# Shaping a nanobody against a bacterial RidA protein

The target, a bacterial RidA family protein: MGAQTQAVMRNIEVALKAVSAGWGDVVRRTIYTLHPTEFEVITAAIESVWGSQEHPAQTIIGVTGLAVSGLLIEIDVTAAVTRLVM

The starting nanobody: QVQLQESGGGLVQAGGSLRLSCAASGSLSNILFVGWYRQAPGKEREFVATINTEDKTHYADSVKGRFTISRDNAKNTVYLQMNSLKPEDTAVYYCAVYKALGDTPSRYRSYWGQGTQVTVSS

The predicted pose of the binder on its target:
């Protein structure tokens, strides 16, 4: 669980950087997992990558399966970026 | 709002033991769980162990069977007993407290101590 969660979070970081966003721009996390009651280990693994002291609202949803065999968790985020055009 | 103080770090030979303490003070309502983390020079911070209010624990694979997390609610203190220490365990160890901001764990804030150095010599 922990290692997959860290890997997912590192991939999200790459995606955020590609649009000039950071962890502070994330307003929501949604977590899909085979083991939703592993909240503590999931959160601890997120924290090991997360670069802001503030955390967005999150929802953890238990699922019966994910698209890839052996995959325990998928995470998506919603980011809001304010641009100054002046 | 939550202050954390780590203690018990130091220099120890490989195969030795240390016990880390994390003493919490301030506003301690709505605590979800406590975690230990470590960061070695040039490495990413990694999770070590967690304990919740029902004494449910989790460990990183690298420390499982050697480290034990426990708590003493009367003292508002969480412990990390580290046995069979290896040079690879050399790091700054941090405790963190996770506090719910409302009636559900969907919103939370983390509070961190300043860390304690653990050095394991070969």
């Amino acid at each position: 669980m922990g290692a997959q969660t860290q890997a997912v979070m590192r991939n999200i970081e790459v995606a955020l950087k590609a649009v000039s966003a950071g962890w502070g721009d994330v307003v929501r996390r949604t977590i899909y997992t085979l083991h939703p009651t592993e909240f503590e280990v999931i959160t601890a693994a997120i924290e090991s990558v997360w670069g802001s002291q503030e955390h967005p609202a999150q929802t953890i949803i238990g699922v019966t399966g994910l698209a890839v065999s052996g995959l325990l968790i998928e995470i998506d985020v919603t980011a809001a970026v304010t641009r100054l055009v002046m | 709002q939550v202050q954390l103080q780590e203690s018990g770090g130091g220099l120890v030979q490989a195969g030795g033991s240390l016990r880390l303490s994390c003493a919490a003070s301030g506003s301690l309502s709505n605590i979800l769980f406590v975690g230990w983390y470590r960061q070695a020079p040039g490495k990413e911070r990694e999770f070590v162990a967690t304990i919740n209010t029902e004494d449910k624990t989790h460990y990183a694979d690298s420390v499982k069977g050697r480290f034990t997390i426990s708590r003493d609610n009367a003292k508002n203190t969480v412990y990390l007993q580290m046995n069979s220490l290896k040079p690879e365990d050399t790091a700054v160890y941090y405790c963190a407290v996770y506090k719910a901001l409302g009636d559900t764990p969907s919103r939370y804030r983390s509070y961190w101590g300043q860390g304690t150095q653990v050095t394991v010599s070969s």

The site combines a target helix bearing Phe39, Glu40, Val41, Thr43, Ala44 and Glu47, a loop including Glu54, His55 and Ala57, and the strand residues Arg29 and Gln58. The binder's CDR1, CDR2 and framework meet the helix, while CDR3 reaches from helix to loop and strands. Numbering is sequential along each chain, without an antibody scheme.

Every structure and outcome here comes from computer prediction, with no experiment behind it. Each step changes the reference, meaning the best design so far, and is compared with it.

## CDR3 and the target helix

Q: Binder Ser110 hydrogen-bonds to target Glu47. What does S110H do?

A: It comes out behind in the prediction and is dropped. No reliable pose emerges, so contacts cannot explain why.

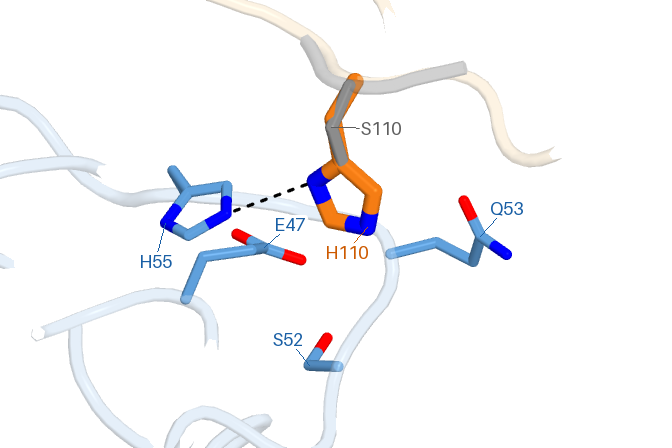
S110H beside target Glu47 and His55, with the old side chain gray, the new one orange and target residues blue. In every panel, a dashed line is a polar contact in that particular model; a bond that most other predictions lack is treated as absent in the text.

Q: Binder Leu32 grazes target Phe39, Phe33 rests on Phe39, Glu40 and Thr43, and Arg107 on Ala57. Binder Tyr108 hydrogen-bonds to Arg29 and His55. How do L32G, F33M, R107L and Y108T fare together?

A: They are predicted to destabilize the complex, and the binder's placement is uncertain. Losing two aromatic rings may cost packing, but no single change can be blamed.

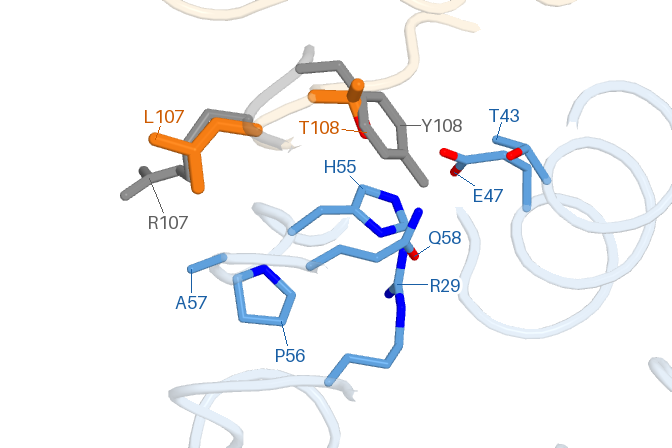
Y108T and R107L near target Arg29, His55 and Ala57.

Q: Binder His58 lies against target Val41, and Ser106 shares a backbone hydrogen bond with target Gln58. What about H58N with S106D?

A: The prediction is about level, so the reference stays. Both contacts survive, and binder Lys56 gains a salt bridge to Glu40 with no net benefit.

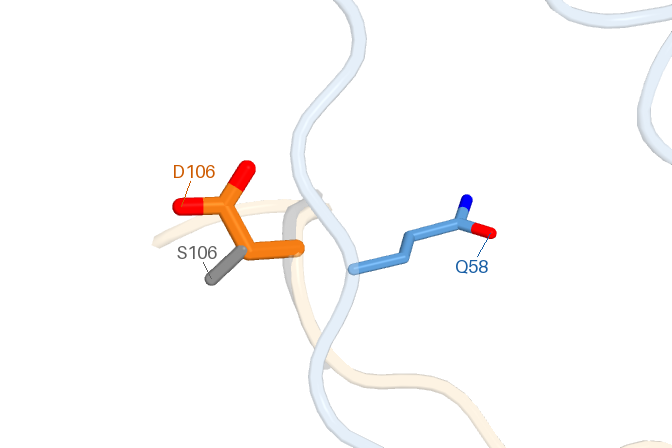
S106D beside target Gln58.

Q: Besides its hydrogen bonds, binder Tyr108 packs against target Thr43 and His55. What happens when Y108F removes its hydroxyl?

A: The variant comes out ahead in the prediction and becomes the reference. Those hydrogen bonds vanish, as does one from binder Trp112 to Glu47, but the ring now also touches Phe39 and Gln58. Broader packing seems to outweigh polar bonds whose partners must first shed water.

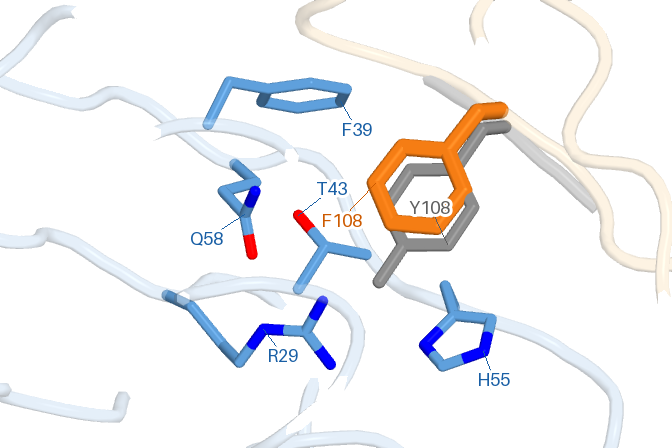
Y108F among target Arg29, Phe39, Thr43, His55 and Gln58.

## Around target Glu47 and His55

Q: With Phe108 in place, binder Ser110 still bonds to target Glu47. How does S110H fare here?

A: It falls far behind in the prediction, with no dependable pose. Histidine may fit poorly with this docking geometry and these neighbors.

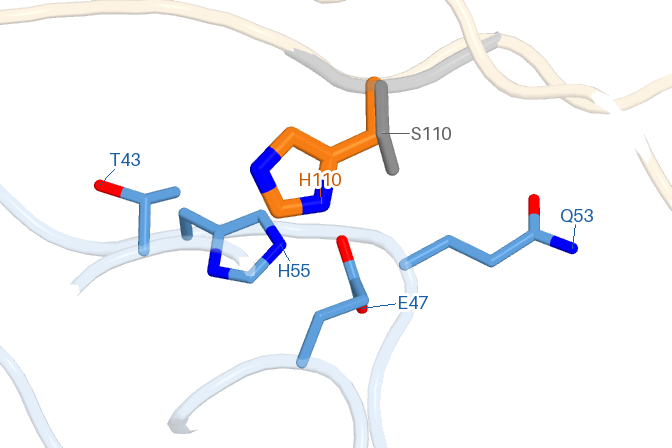
S110H, overlaid on the earlier pose, near target Glu47 and His55.

Q: Binder Tyr98 packs against target Thr43 and Glu47 and, like Ser110, bonds to Glu47. Phe33 and Phe108 both touch target Phe39 and Thr43. What follows from F33L, Y98R, F108Y and S110L?

A: The set is predicted to destabilize the complex greatly. Several helix contacts are altered at once, and the structure is too uncertain to show which matters.

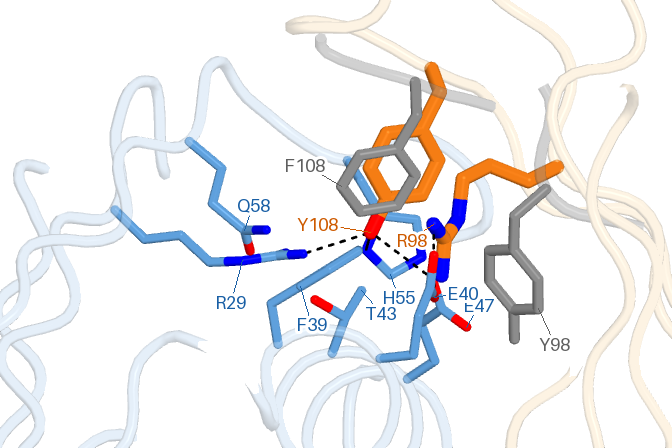
F108Y and Y98R near target Phe39, Thr43, Glu47 and His55.

Q: Binder Phe33, Tyr98 and Ser110 meet the helix, and Arg107 meets target Ala57. What of F33W, Y98N, R107K and S110R?

A: This variant lands far behind in the prediction and cannot be placed reliably. Replacing two partners of Glu47 is one possible cause.

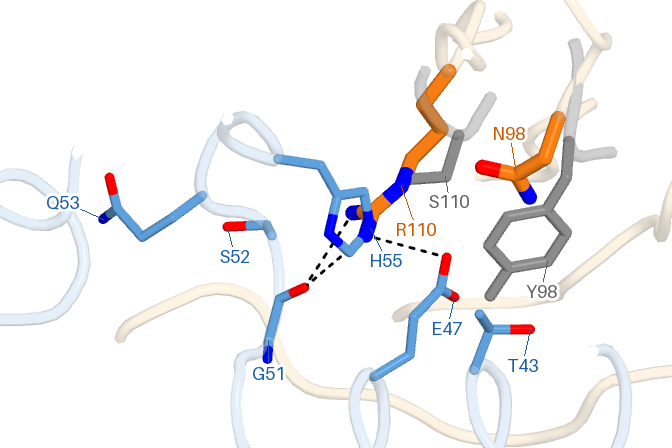
S110R and Y98N near target Thr43, Glu47 and His55.

Q: What does Y98R do alone, replacing the binder ring that lies on target Thr43 and Glu47?

A: Strong destabilization is predicted, without a trustworthy pose. A nearby glutamate is apparently not enough to make arginine suitable.

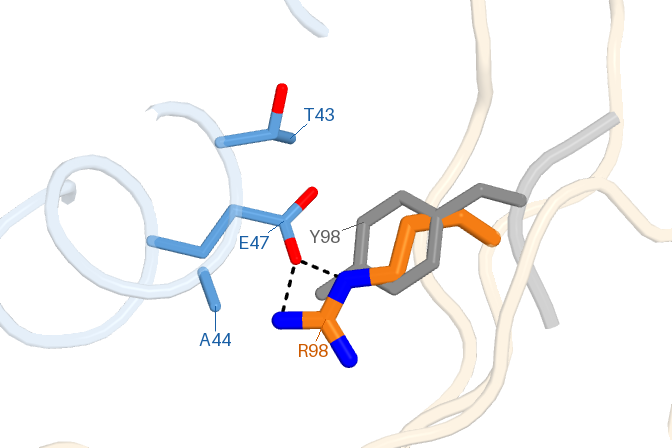
Y98R beside target Thr43, Ala44 and Glu47.

Q: Binder Ser106 pairs with the backbone of target Gln58, while Phe108 sits among Phe39, Thr43, His55 and Gln58. How do S106E and F108Q fare?

A: They come out behind in the prediction, with the pose unresolved. Polar glutamine probably replaces the ring's packing poorly, though the glutamate may contribute.

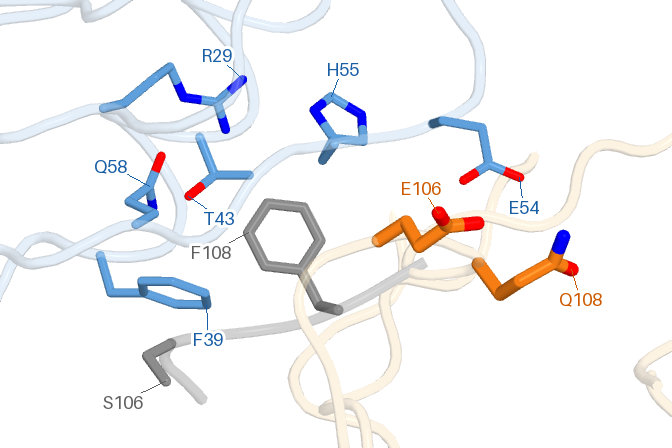
F108Q and S106E, overlaid on the earlier pose, near target Phe39, His55 and Gln58.

Q: Binder Asn52 hydrogen-bonds to target Glu40, as Ser110 does to Glu47. What do N52K and S110M bring?

A: The prediction puts them far behind, and the Y108F design remains the reference. Two long side chains may disrupt short polar contacts, but there is no reliable structure to check.

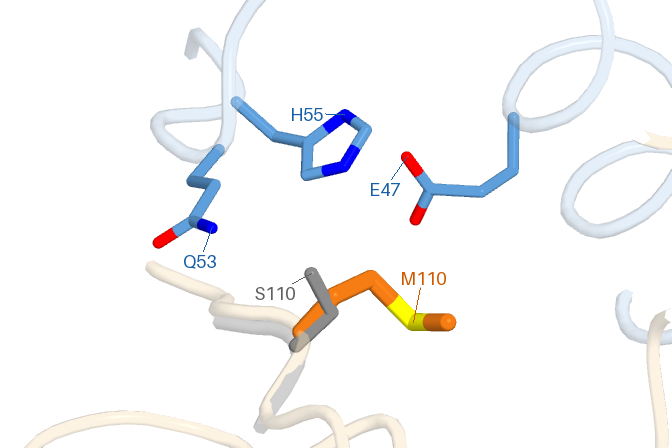
S110M, overlaid on the earlier pose, near target Glu47, Gln53 and His55.

## Target Phe39, Val41 and the Gln58 strand

Q: Binder His58 rests on target Val41, and Pro105 only brushes Phe39. What is the effect of H58F with P105R?

A: The pair is predicted to stabilize the complex and is carried forward. Phe58 keeps the Val41 contact, Arg105 lies against Phe39, and target Gln53 gains a backbone bond with binder Ser110 and packing from Trp112. Added packing plausibly helps, though the credit cannot be divided.

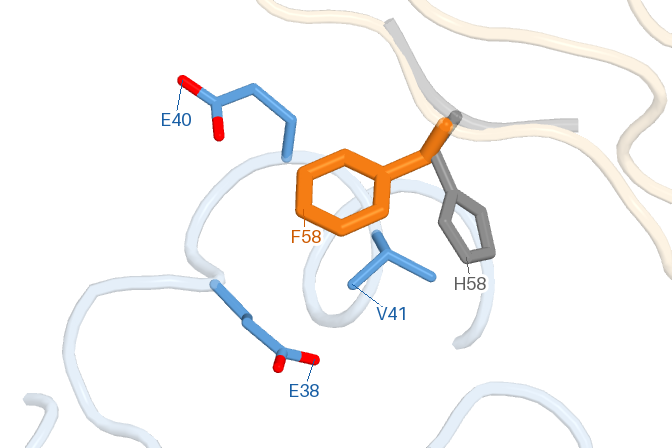
H58F beside target Glu38, Glu40 and Val41.

Q: Binder Phe58 touches target Val41, and Phe108 reaches from Phe39 to Gln58. What about F58N with F108Y?

A: Together they come out behind in the prediction. Asn58 still touches Val41, Lys56 bridges to Glu40, and Tyr108 trades packing on Phe39 and Gln58 for bonds to Arg29 and His55. The binder also loses Ser110's bond to Glu47 and Trp112's contact with Gln53, which may add to the cost.

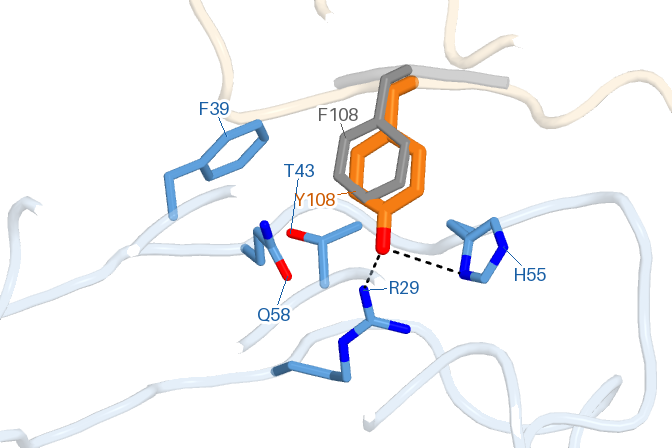
F108Y among target Arg29, Phe39, His55 and Gln58.

Q: And F108Y alone, at the binder ring touching target Phe39, Thr43, His55 and Gln58?

A: It is predicted to destabilize the complex, so Phe108 stays. The same trade and the same losses at Ser110 and Trp112 recur, suggesting that the hydroxyl alone alters how CDR3 sits.

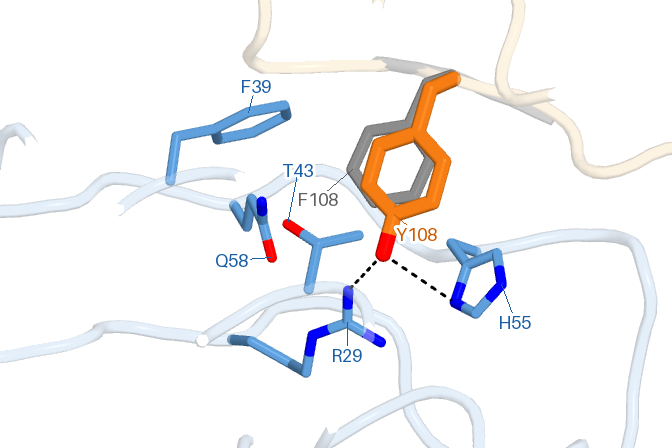
F108Y with target Arg29, Thr43 and His55.

Q: Binder Ser106 holds target Gln58 through its backbone. What does S106K do?

A: Lysine comes out ahead in the prediction and joins the reference. The backbone bond persists, and the contacts offer no explanation for the gain.

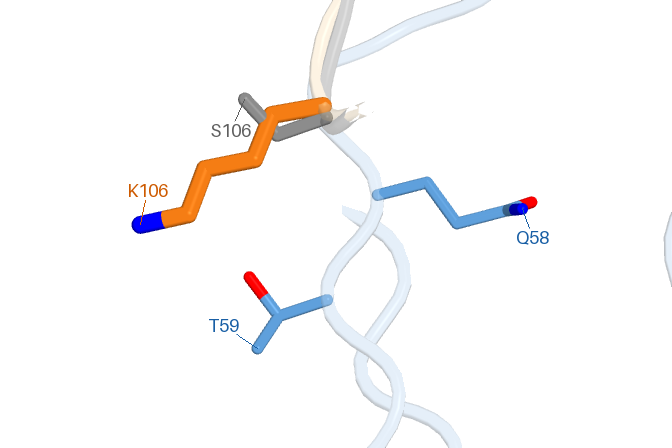
S106K beside target Gln58 and Thr59.

## Across the helix and loop

Q: Binder Leu32 now packs against target Phe39, and Thr53 has no steady partner. Tyr98 touches Thr43 and bonds to Glu47, while Ser110 bonds to Glu47 and the Gln53 backbone. How do L32I, T53S, Y98M and S110H fare?

A: They are predicted to stabilize the complex, and all are kept. The pose shifts: His110 hydrogen-bonds to Glu47 and Glu54 and packs against Ser52, Ile32 lies on Glu40 and Thr43, and Met98 and Ser53 make only glancing contact. Binder Phe33 moves along the helix to Ala44 and Glu47, and Tyr37 gains a bond to Glu47.

Alone, S110H twice came out behind. Perhaps replacing bulky Tyr98 lets histidine reach both glutamates, but no variant isolates that pairing.

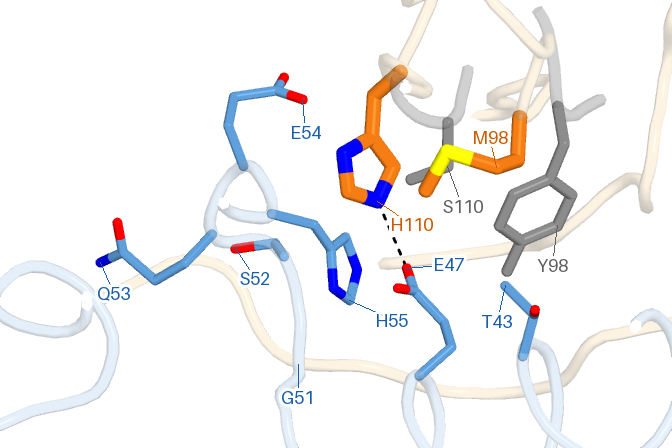
S110H and Y98M near target Glu47, Ser52, Glu54 and His55.

Q: Binder Asp103 has no lasting contact with the target. What does D103E do?

A: The prediction hardly moves, and Asp103 stays. Glutamate finds no partner either, which probably explains the tie. Elsewhere, binder Ser53 gains a bond to Glu40 and Arg105 loses a backbone bond to Gln58.

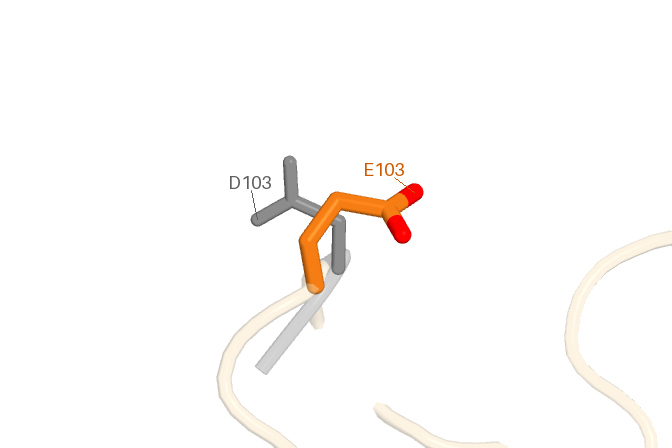
D103E, with no target residue close enough to draw.

Q: In the shifted pose, binder Asn52 only skims target Glu40 and Val41. What about N52Y?

A: Tyrosine comes out ahead in the prediction and is retained. It packs against Glu40, Val41 and Ala44, while binder Ile32 and Phe108 regain contact with Phe39. The larger ring likely fills space that asparagine leaves open.

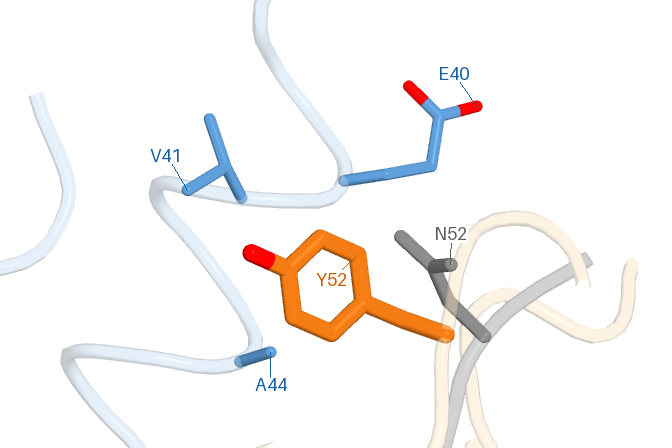
N52Y beside target Glu40, Val41 and Ala44.

Q: Binder Lys106 pairs backbone to backbone with target Gln58. How does K106H compare?

A: The two are about even in the prediction, so lysine stays. Histidine keeps the bond, which uses no side-chain atoms.

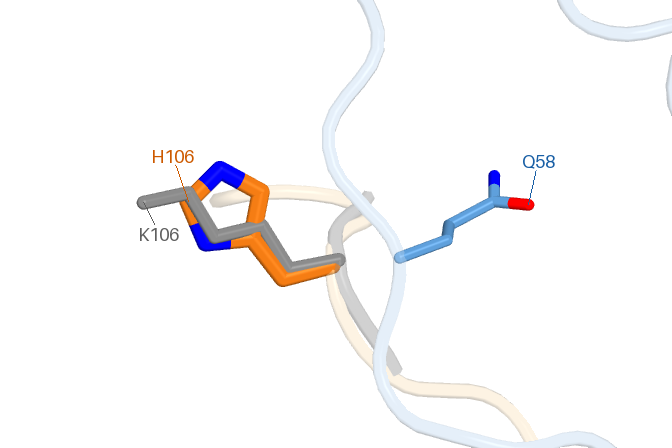
K106H beside target Gln58.

Q: Binder Arg105 lies against target Phe39. What happens with R105K?

A: Predicted stability is essentially unchanged, and arginine remains. Lysine also rests on Phe39, suggesting that either long, positive side chain can cover the ring.

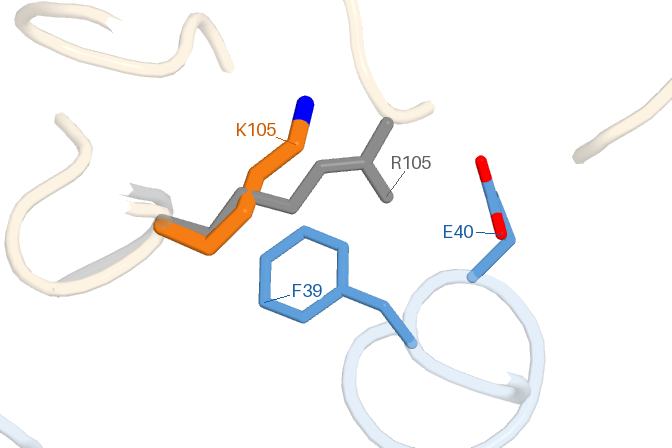
R105K beside target Phe39 and Glu40.

## The whole interface

The best design carries L32I, N52Y, T53S, H58F, Y98M, P105R, S106K, Y108F and S110H. It comes out far ahead of the start in the prediction, with a confidently modelled interface.

Its sequence: QVQLQESGGGLVQAGGSLRLSCAASGSLSNIIFVGWYRQAPGKEREFVATIYSEDKTFYADSVKGRFTISRDNAKNTVYLQMNSLKPEDTAVYYCAVMKALGDTRKRFRHYWGQGTQVTVSS

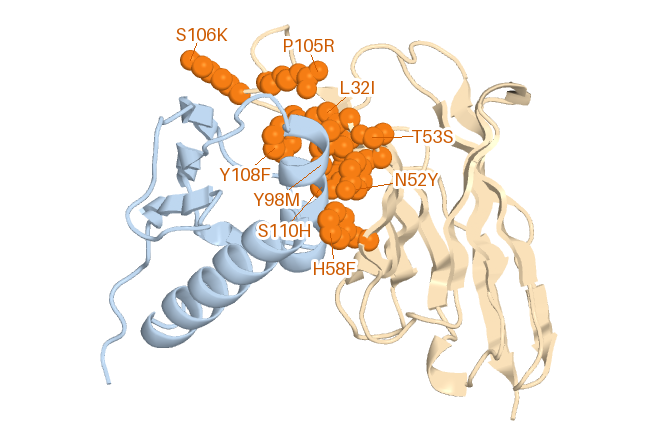
The final complex, with the target pale blue, the binder pale orange and side chains that differ from the start as orange spheres.

Along the target helix, the predictions favor aromatic and nonpolar cover. Binder Ile32, Phe33, Phe47 and Tyr52 together span target Phe39 to Ser48, while Phe58 ends up against Gly2, Gln6, Ala44, Ala45 and Ser48. Of these, only Tyr52 shows its benefit as a single change.

In CDR3, they favor phenylalanine at 108, packed among target Phe39, Thr43, His55 and Gln58. Arginine or lysine suits 105, over Phe39, and lysine or histidine suits 106, whose backbone pairs with Gln58. Target Glu47 takes hydrogen bonds from binder Tyr37 and His110, although histidine is favored only alongside the changes at 32, 53 and 98, in the shifted pose.

The predictions argue against a ring hydroxyl at 108, despite its extra hydrogen bonds. In the earlier pose, they also disfavor arginine at 98 and every variant tried with a larger residue at 110, so a side chain there is best judged together with its neighbors.